The target is the bacterial nicotinamide-nucleotide amidohydrolase PncC: MRIEERLVRTLTARSLSLCTAESCTGGLIAGRITSVPGASACFEGGIVTYSNRAKTILLGVPAELIEHHGAVSEEVARAMAEGARERLGTDIAVAVTGIAGPAGGSPEKPVGTVFISLAAPGMTSARGFRFEGTRSEIRRRSGDEALNFVLDHLDGKVSE

The starting design is an 84-residue minibinder: DDQARDIAFFDAFLARARELAARSRRARAEAKRRGDPHPGFAFLMTARLKDEDGVIAEVVFVSPEDADVPGVEFVRIEAEFTLR

A model of the two together, with the target as the first chain:
Amino acid sequence: MRIEERLVRTLTARSLSLCTAESCTGGLIAGRITSVPGASACFEGGIVTYSNRAKTILLGVPAELIEHHGAVSEEVARAMAEGARERLGTDIAVAVTGIAGPAGGSPEKPVGTVFISLAAPGMTSARGFRFEGTRSEIRRRSGDEALNFVLDHLDGKVSE
Amino acid sequence: DDQARDIAFFDAFLARARELAARSRRARAEAKRRGDPHPGFAFLMTARLKDEDGVIAEVVFVSPEDADVPGVEFVRIEAEFTLR
């Protein structure tokens, strides 16, 4: 069973709703969720932001947060997840921001640096990753980890 | 201010998407009570946001898989917003 199939089944069985906020993954996470028949029972939609301005306008990420920590940061990932959850009115939101490459890396945040955050009632949690591989593999792995993060939360394995 | 107006337009788009999502959830719940695999309602909403540099965001809200079932009411809304 694919990760997204387990996710849709579990969320639907518990009457929980999910949304996504993506950047480097370009909508891949929403696309994987919506590929599952019946996903509309739990999935409200997704927002993909390609600029800092879009993160602020659509997700409510404070501009100063982006300025201080960069768009690829735990702090911004948390704000993206919280913003999506508030804007779309879901029980859970998962957000991804990162550097899929081949350009855009730095010594401090090389290509493959990805932060994923999950927001739920009363809690927000984040995970940091340093993936290796092509742009396509980094994006795929980011999607896998985002969907697994939601499943881990549903299994009681995530703390703030 | 043009930014405040653009945020208001996006808020209206989101409110409409929430309304359609709620309608979809009600249709699905009713179909489940009937033992029917098909809710009779599906929707797709997408938007692109642009500024002077091009597309800065994409938004998708979906109730996708029942759209091809005969007799399904399908609402499709596509929007494009330009920020100034």

The site centers on a target strand, G45 to T49, which pairs with the binder's strand 2 through backbone hydrogen bonds. Beside it, target helices present A54, I57, L58, R87 and L88, while target S40, E44 and R53 add polar groups around the edges.

All structures and binding outcomes here are computed predictions, and none comes from an experiment. Each variant makes substitutions in the best design so far and is compared with it.

## Variant 1

Binder R28 rests against target A41, I56 against target S51 and A54, and F61 against target E44, G45 and L88. What does R28→L + I56→W + F61→W do?

Result: Predicted affinity falls sharply, and the starting design stays. The binder cannot be placed reliably, so its new contacts are unknown. Two tryptophans may crowd the pairing strand, but no single substitution can be blamed.

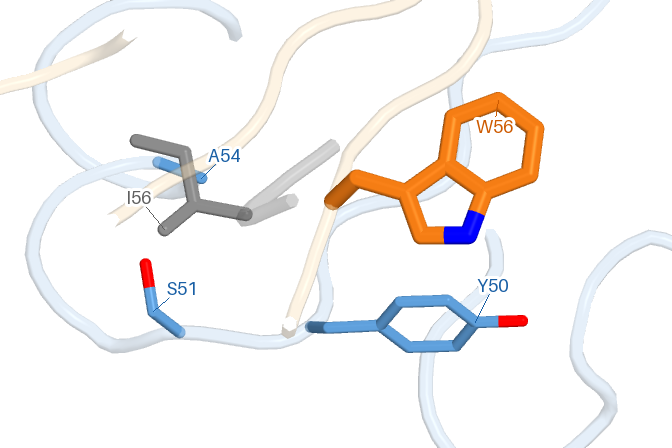
I56→W near target Y50, S51 and A54, with the old side chain gray, the new one orange and target residues blue. Dashes in these pictures mark polar contacts in a single prediction; a bond that most other predictions lack is treated as absent in the text.

## Variant 2

In helix 1, binder R18 hydrogen-bonds to the backbone of target E86 and R87. How does R18→D + I56→M + F61→L fare, reversing that charge and revisiting the same strand positions?

Result: It ranks about the same and is set aside. D18 has no stable partner, M56 keeps the backbone bond to target Y50 and touches target R53 and A54, and L61 only grazes the target. Binder D6 gains contact with target I57, so gains may offset losses.

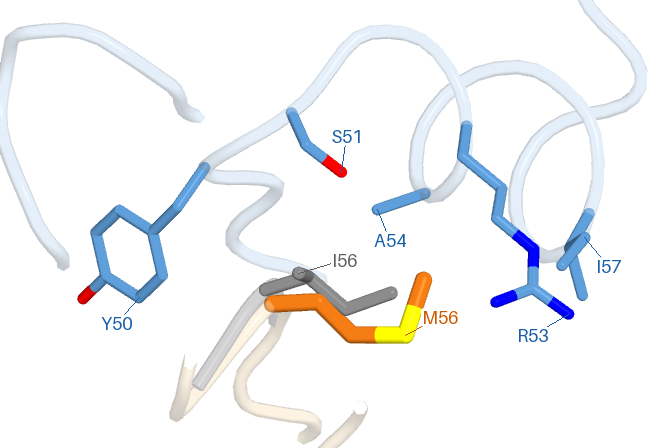
I56→M beside target Y50, R53 and A54.

## Variant 3

Binder L14, in helix 1, leans on target R87, and A57, in strand 2, meets target T49 and L58. What follows from enlarging one and shrinking the other with L14→F + A57→G?

Result: Predicted affinity increases greatly, and both substitutions are carried forward. F14 reaches target I47 as well as R87, while G57 only brushes the target. The ring may fill hydrophobic space while glycine lets the strands settle together, though their effects are not separated. The gain comes despite lost salt bridges to target R53 and R87.

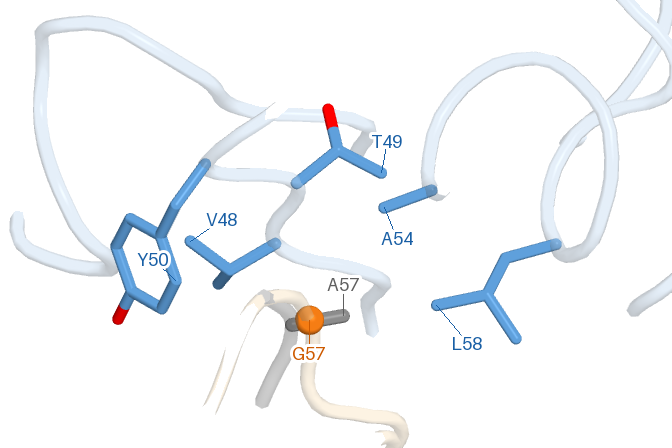
A57→G among target V48, T49, Y50, A54 and L58.

## Variant 4

Binder loop residue V62 makes a backbone hydrogen bond with target E44, and L83, in strand 3, lies against target R53 and I57. What is the effect of V62→Y + L83→D?

Result: Predicted affinity is essentially unchanged, and neither is kept. Y62 adds packing with target T34, S40 and F43, while D83 gives up target I57 and forms a salt bridge with target R53. Added contacts need not bring a net gain.

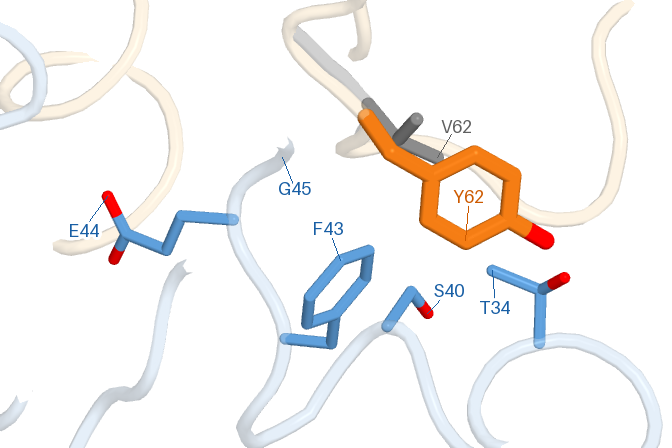
V62→Y with target T34, S40, F43 and E44.

## Variant 5

Binder F14 touches target I47 and R87, and E58, in strand 2, pairs with the backbone of target V48. Where does F14→L + E58→D rank?

Result: It ranks far worse and is dropped. L14 no longer reaches target I47, while D58 keeps the pairing and hydrogen-bonds to target Y50. Losing the ring is a likely cause, consistent with variant 3, but the shorter acid may contribute.

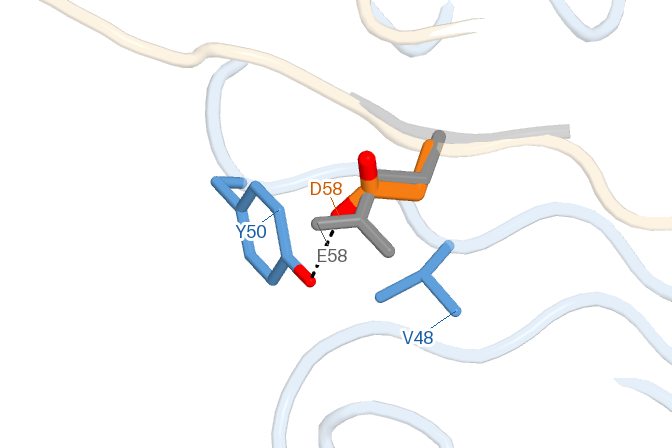
E58→D next to target V48 and Y50.

## Variant 6

Along strand 2, binder E58 and V60 bond to the backbones of target V48 and G46, and F61 contacts target L88. How does the design respond to E58→K + V60→I + F61→V?

Result: The ranking holds level, and the best design so far stays. Both backbone bonds persist, and V61 still reaches target L88. Strand pairing uses main-chain atoms, which may explain why even a charge reversal is tolerated here.

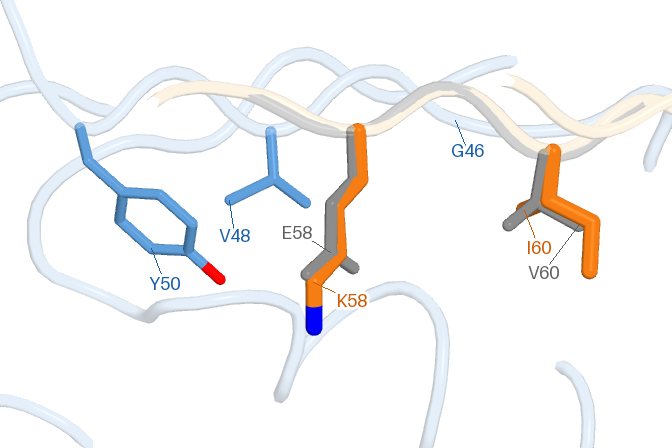
E58→K + V60→I opposite target G46, V48 and Y50.

## Variant 7

Binder R25, in helix 1, forms a salt bridge with target E44, E58 pairs with target V48, and L83 touches target R53 and I57. What comes of R25→Y + E58→I + L83→D?

Result: The combination is computed to be strongly unfavorable and is discarded. Y25 has no lasting contact, I58 retains the pairing, and D83 bridges to target R53. Since D83 also appears in the neutral variant 4, suspicion falls on the lost R25 bridge or the nonpolar residue at 58.

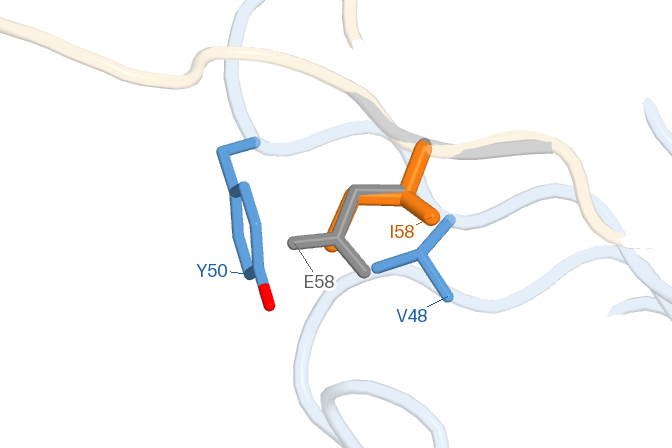
E58→I alongside target V48 and Y50.

## Variant 8

Binder R18 bonds to the backbone of target R87 and lies along target R87 and L88, while loop residue P64 touches target S40. What happens with R18→Y + P64→S?

Result: Predicted affinity decreases steeply, so neither is kept. Y18 contacts target G89 instead, and S64 hardly reaches target S40. The lost hydrogen bond and a looser loop may both matter, although variant 2 loses that bond without a net cost.

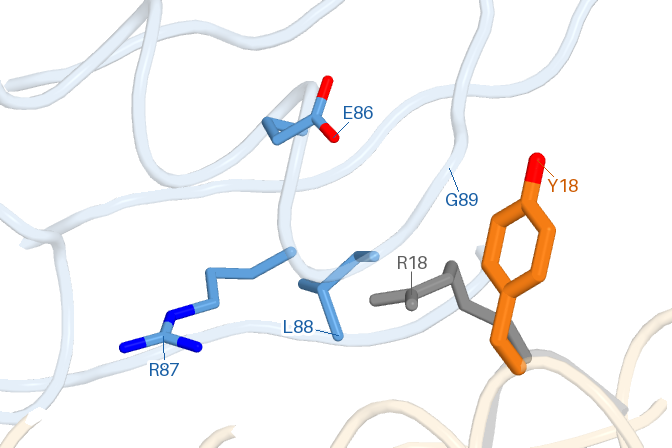
R18→Y near target E86, R87, L88 and G89.

## Variant 9

In the binder's loops, P64 rests on target S40, E65 skims the same residue, and R84 grazes target R53. How does P64→I + E65→K + R84→M compare?

Result: It ranks worse and is left behind. I64 and M84 make no stable contact, and K65 remains marginal. This variant and the previous one both remove P64, suggesting that its rigid ring helps shape the loop, but neither isolates it.

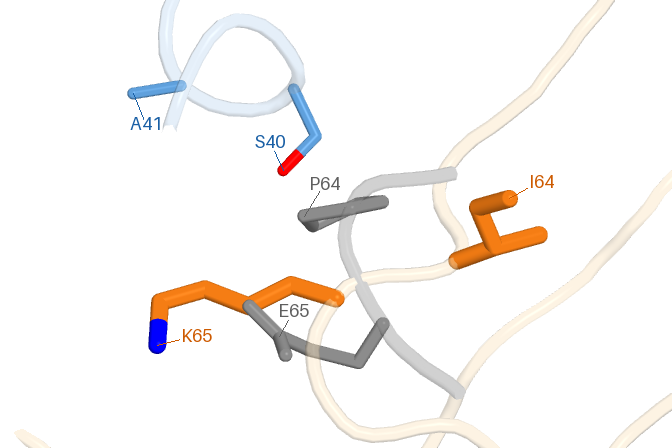
P64→I + E65→K beside target S40 and A41.

## Variant 10

Binder Q3, early in helix 1, makes only glancing contact with target T56. Does Q3→T matter?

Result: Predicted affinity stays about level, and Q3 remains. The shorter threonine has no steady contact, but there was probably little to lose.

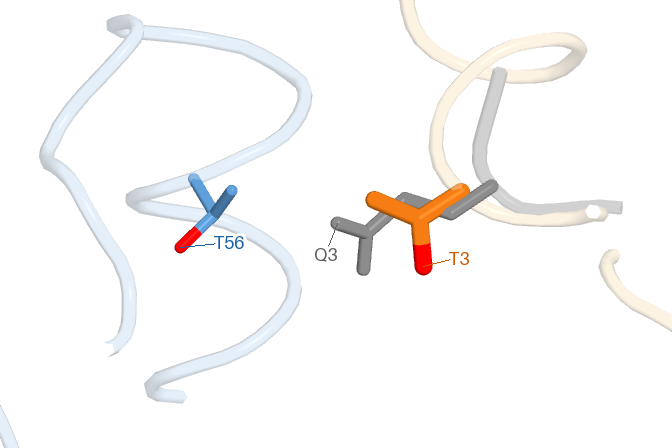
Q3→T with target T56.

## Variant 11

Binder L44, in strand 1, has no persistent contact with the target. What does adding a charge through L44→R do?

Result: The substitution is computed to be neutral and is not adopted. Binder R44 also finds no steady partner, as expected for a position away from the interface.

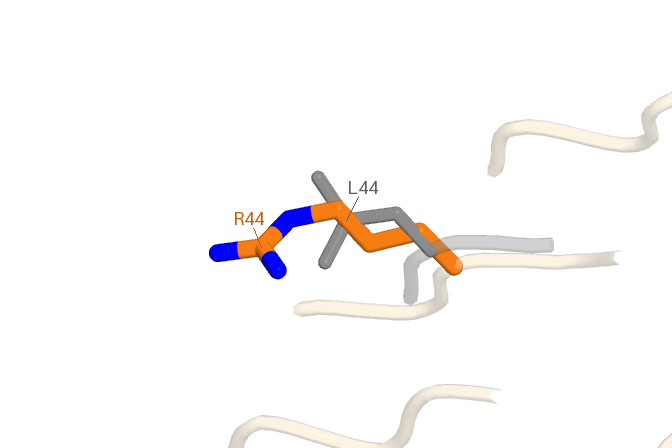
L44→R, with no target residue close enough to be drawn.

## Variant 12

Binder E58 holds target V48 through its backbone. How does an aromatic side chain, E58→F, fare here?

Result: Predicted affinity falls, and E58 stays. F58 keeps the backbone bond and adds packing against target V48 and Y50, so the contacts do not explain the loss. With lysine tolerated in variant 6, this position may prefer a long, flexible, charged side chain.

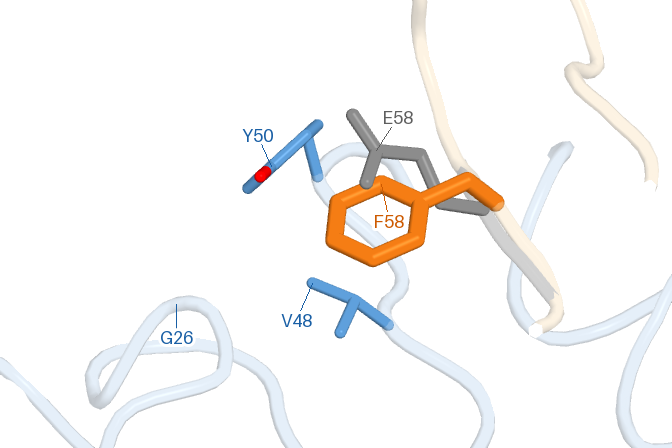
E58→F near target G26, V48 and Y50.

## Variant 13

Binder R84, at the chain's end, only brushes target R53. What does R84→M do on its own?

Result: The ranking is about the same, and R84 is retained. M84 makes no stable contact. This suggests that the loss in variant 9 comes from position 64, position 65 or both.

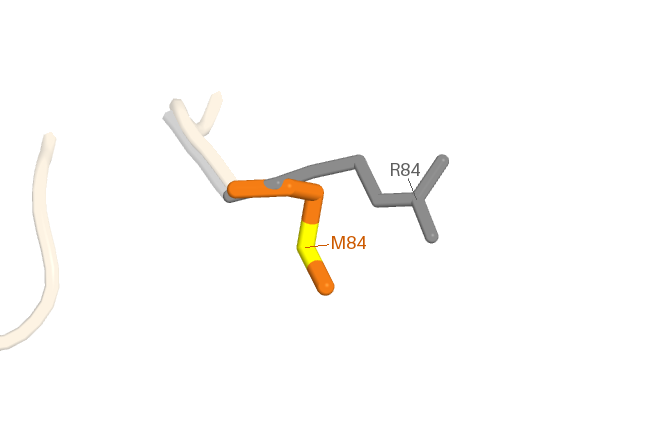
R84→M, with no target residue near enough to show.

## Variant 14

Binder V62 hydrogen-bonds to target E44, backbone to backbone. What happens when V62→G removes its side chain?

Result: Predicted affinity rises, making this the best design so far. G62 keeps the bond, binder E65 gains a hydrogen bond to target S40, and binder F14 reaches target L88. Glycine allows backbone angles that valine and tyrosine disfavor, which may help the loop settle.

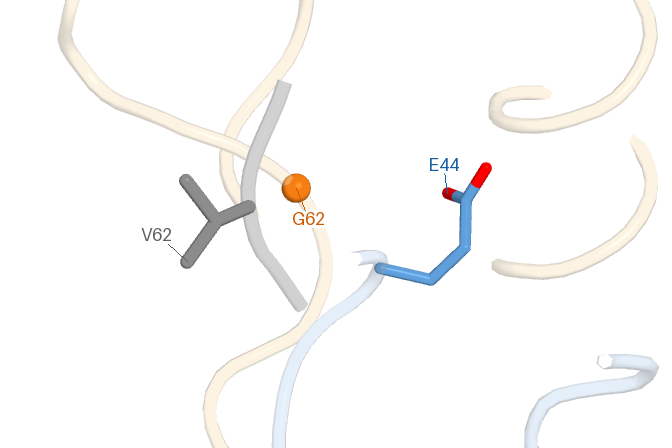
V62→G next to target E44.

## Variant 15

Binder F14 now sits against target I47, R87 and L88, and R18 engages target R87 and L88. What is the effect of F14→R + R18→E?

Result: The pair is computed to be unfavorable and is dropped. R14 touches only target R87, and E18 loses steady contact. A charge probably suits the hydrophobic patch poorly, and glutamate cannot donate arginine's hydrogen bond. Either could account for the loss.

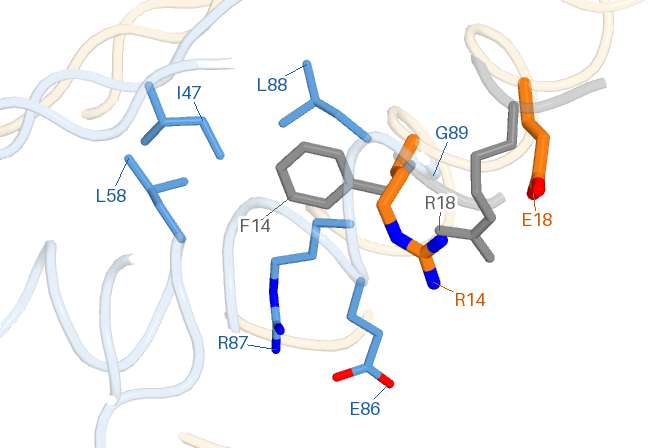
F14→R + R18→E among target I47, L58, R87 and L88.

## Variant 16

Binder V59, in strand 2, nestles against target I47 and L58. Where does V59→H rank?

Result: It ranks far worse, so V59 stays. H59 still touches target I47 but loses target L58. A larger, polar ring probably fits badly between these nonpolar side chains, which offer it no hydrogen-bond partner.

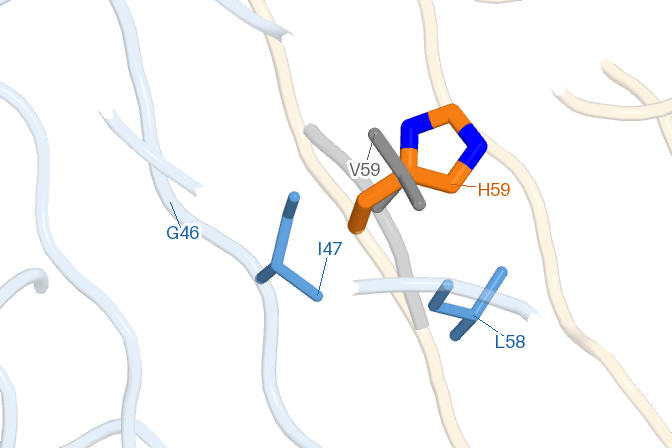
V59→H with target G46, I47 and L58.

## Variant 17

Binder V60 pairs with the backbone of target G46. Does the extra carbon of V60→I make a difference?

Result: Predicted affinity barely moves, and V60 is kept. I60 makes the same bond, and both β-branched residues presumably suit the strand equally well.

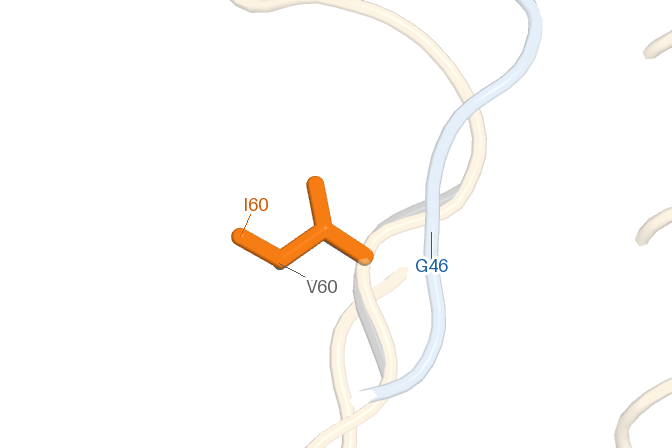
V60→I opposite target G46.

## Variant 18

In helix 1, binder Q3 grazes target T56 and D6 touches target I57, while in strand 2, F61 contacts target E44 and L88. What does Q3→E + D6→A + F61→V bring?

Result: Predicted affinity increases, and all three are carried forward. E3 and A6 both lie against target I57, and V61 keeps target L88. Alanine favors helices and may suit a nonpolar neighbor better than aspartate does, but none of these substitutions is tested alone.

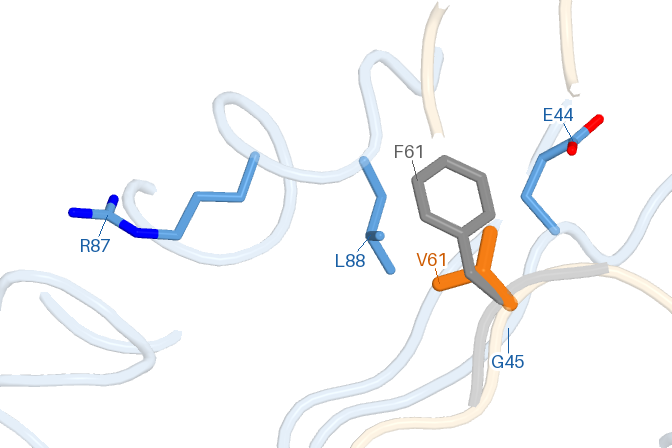
F61→V near target E44, G45, R87 and L88.

## What the predictions favor

The best design overall is variant 18: DDEARAIAFFDAFFARARELAARSRRARAEAKRRGDPHPGFAFLMTARLKDEDGVIGEVVVGSPEDADVPGVEFVRIEAEFTLR

It carries Q3→E + D6→A + L14→F + A57→G + F61→V + V62→G, ranks far better than the start, and has a confidently predicted interface.

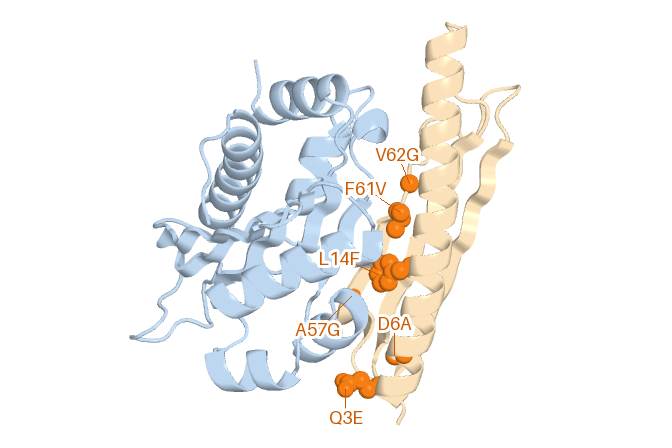
The final complex, with the target pale blue, the binder pale orange and side chains that differ from the start as orange spheres.

The predictions favor a binder that extends the target's sheet, with the backbones of binder positions 56, 58, 60 and 62 bonded to target Y50, V48, G46 and E44. Glycine is favored at 62, and also appears at 57 in the improvement shared with F14. Valine or isoleucine serves at 60, and valine is enough at 61.

Beside the strand, they favor nonpolar side chains that fit the target's hydrophobic patch. Binder V59 covers target I47 and L58, and an aromatic F14 spans target I47, R87 and L88. Binder A6, I7, F10, L49 and L83 gather around target I57. At the polar rim, the best design has R18 bonded to the backbone of target R87, R28 bridged to target E44 and E65 bonded to target S40.

The clearest things to avoid are histidine at binder position 59 and phenylalanine at 58. Combined substitutions also caution, less directly, against tryptophans at 56 and 61, aspartate or isoleucine at 58, tyrosine at 18 or 25, and the loss of F14 or P64.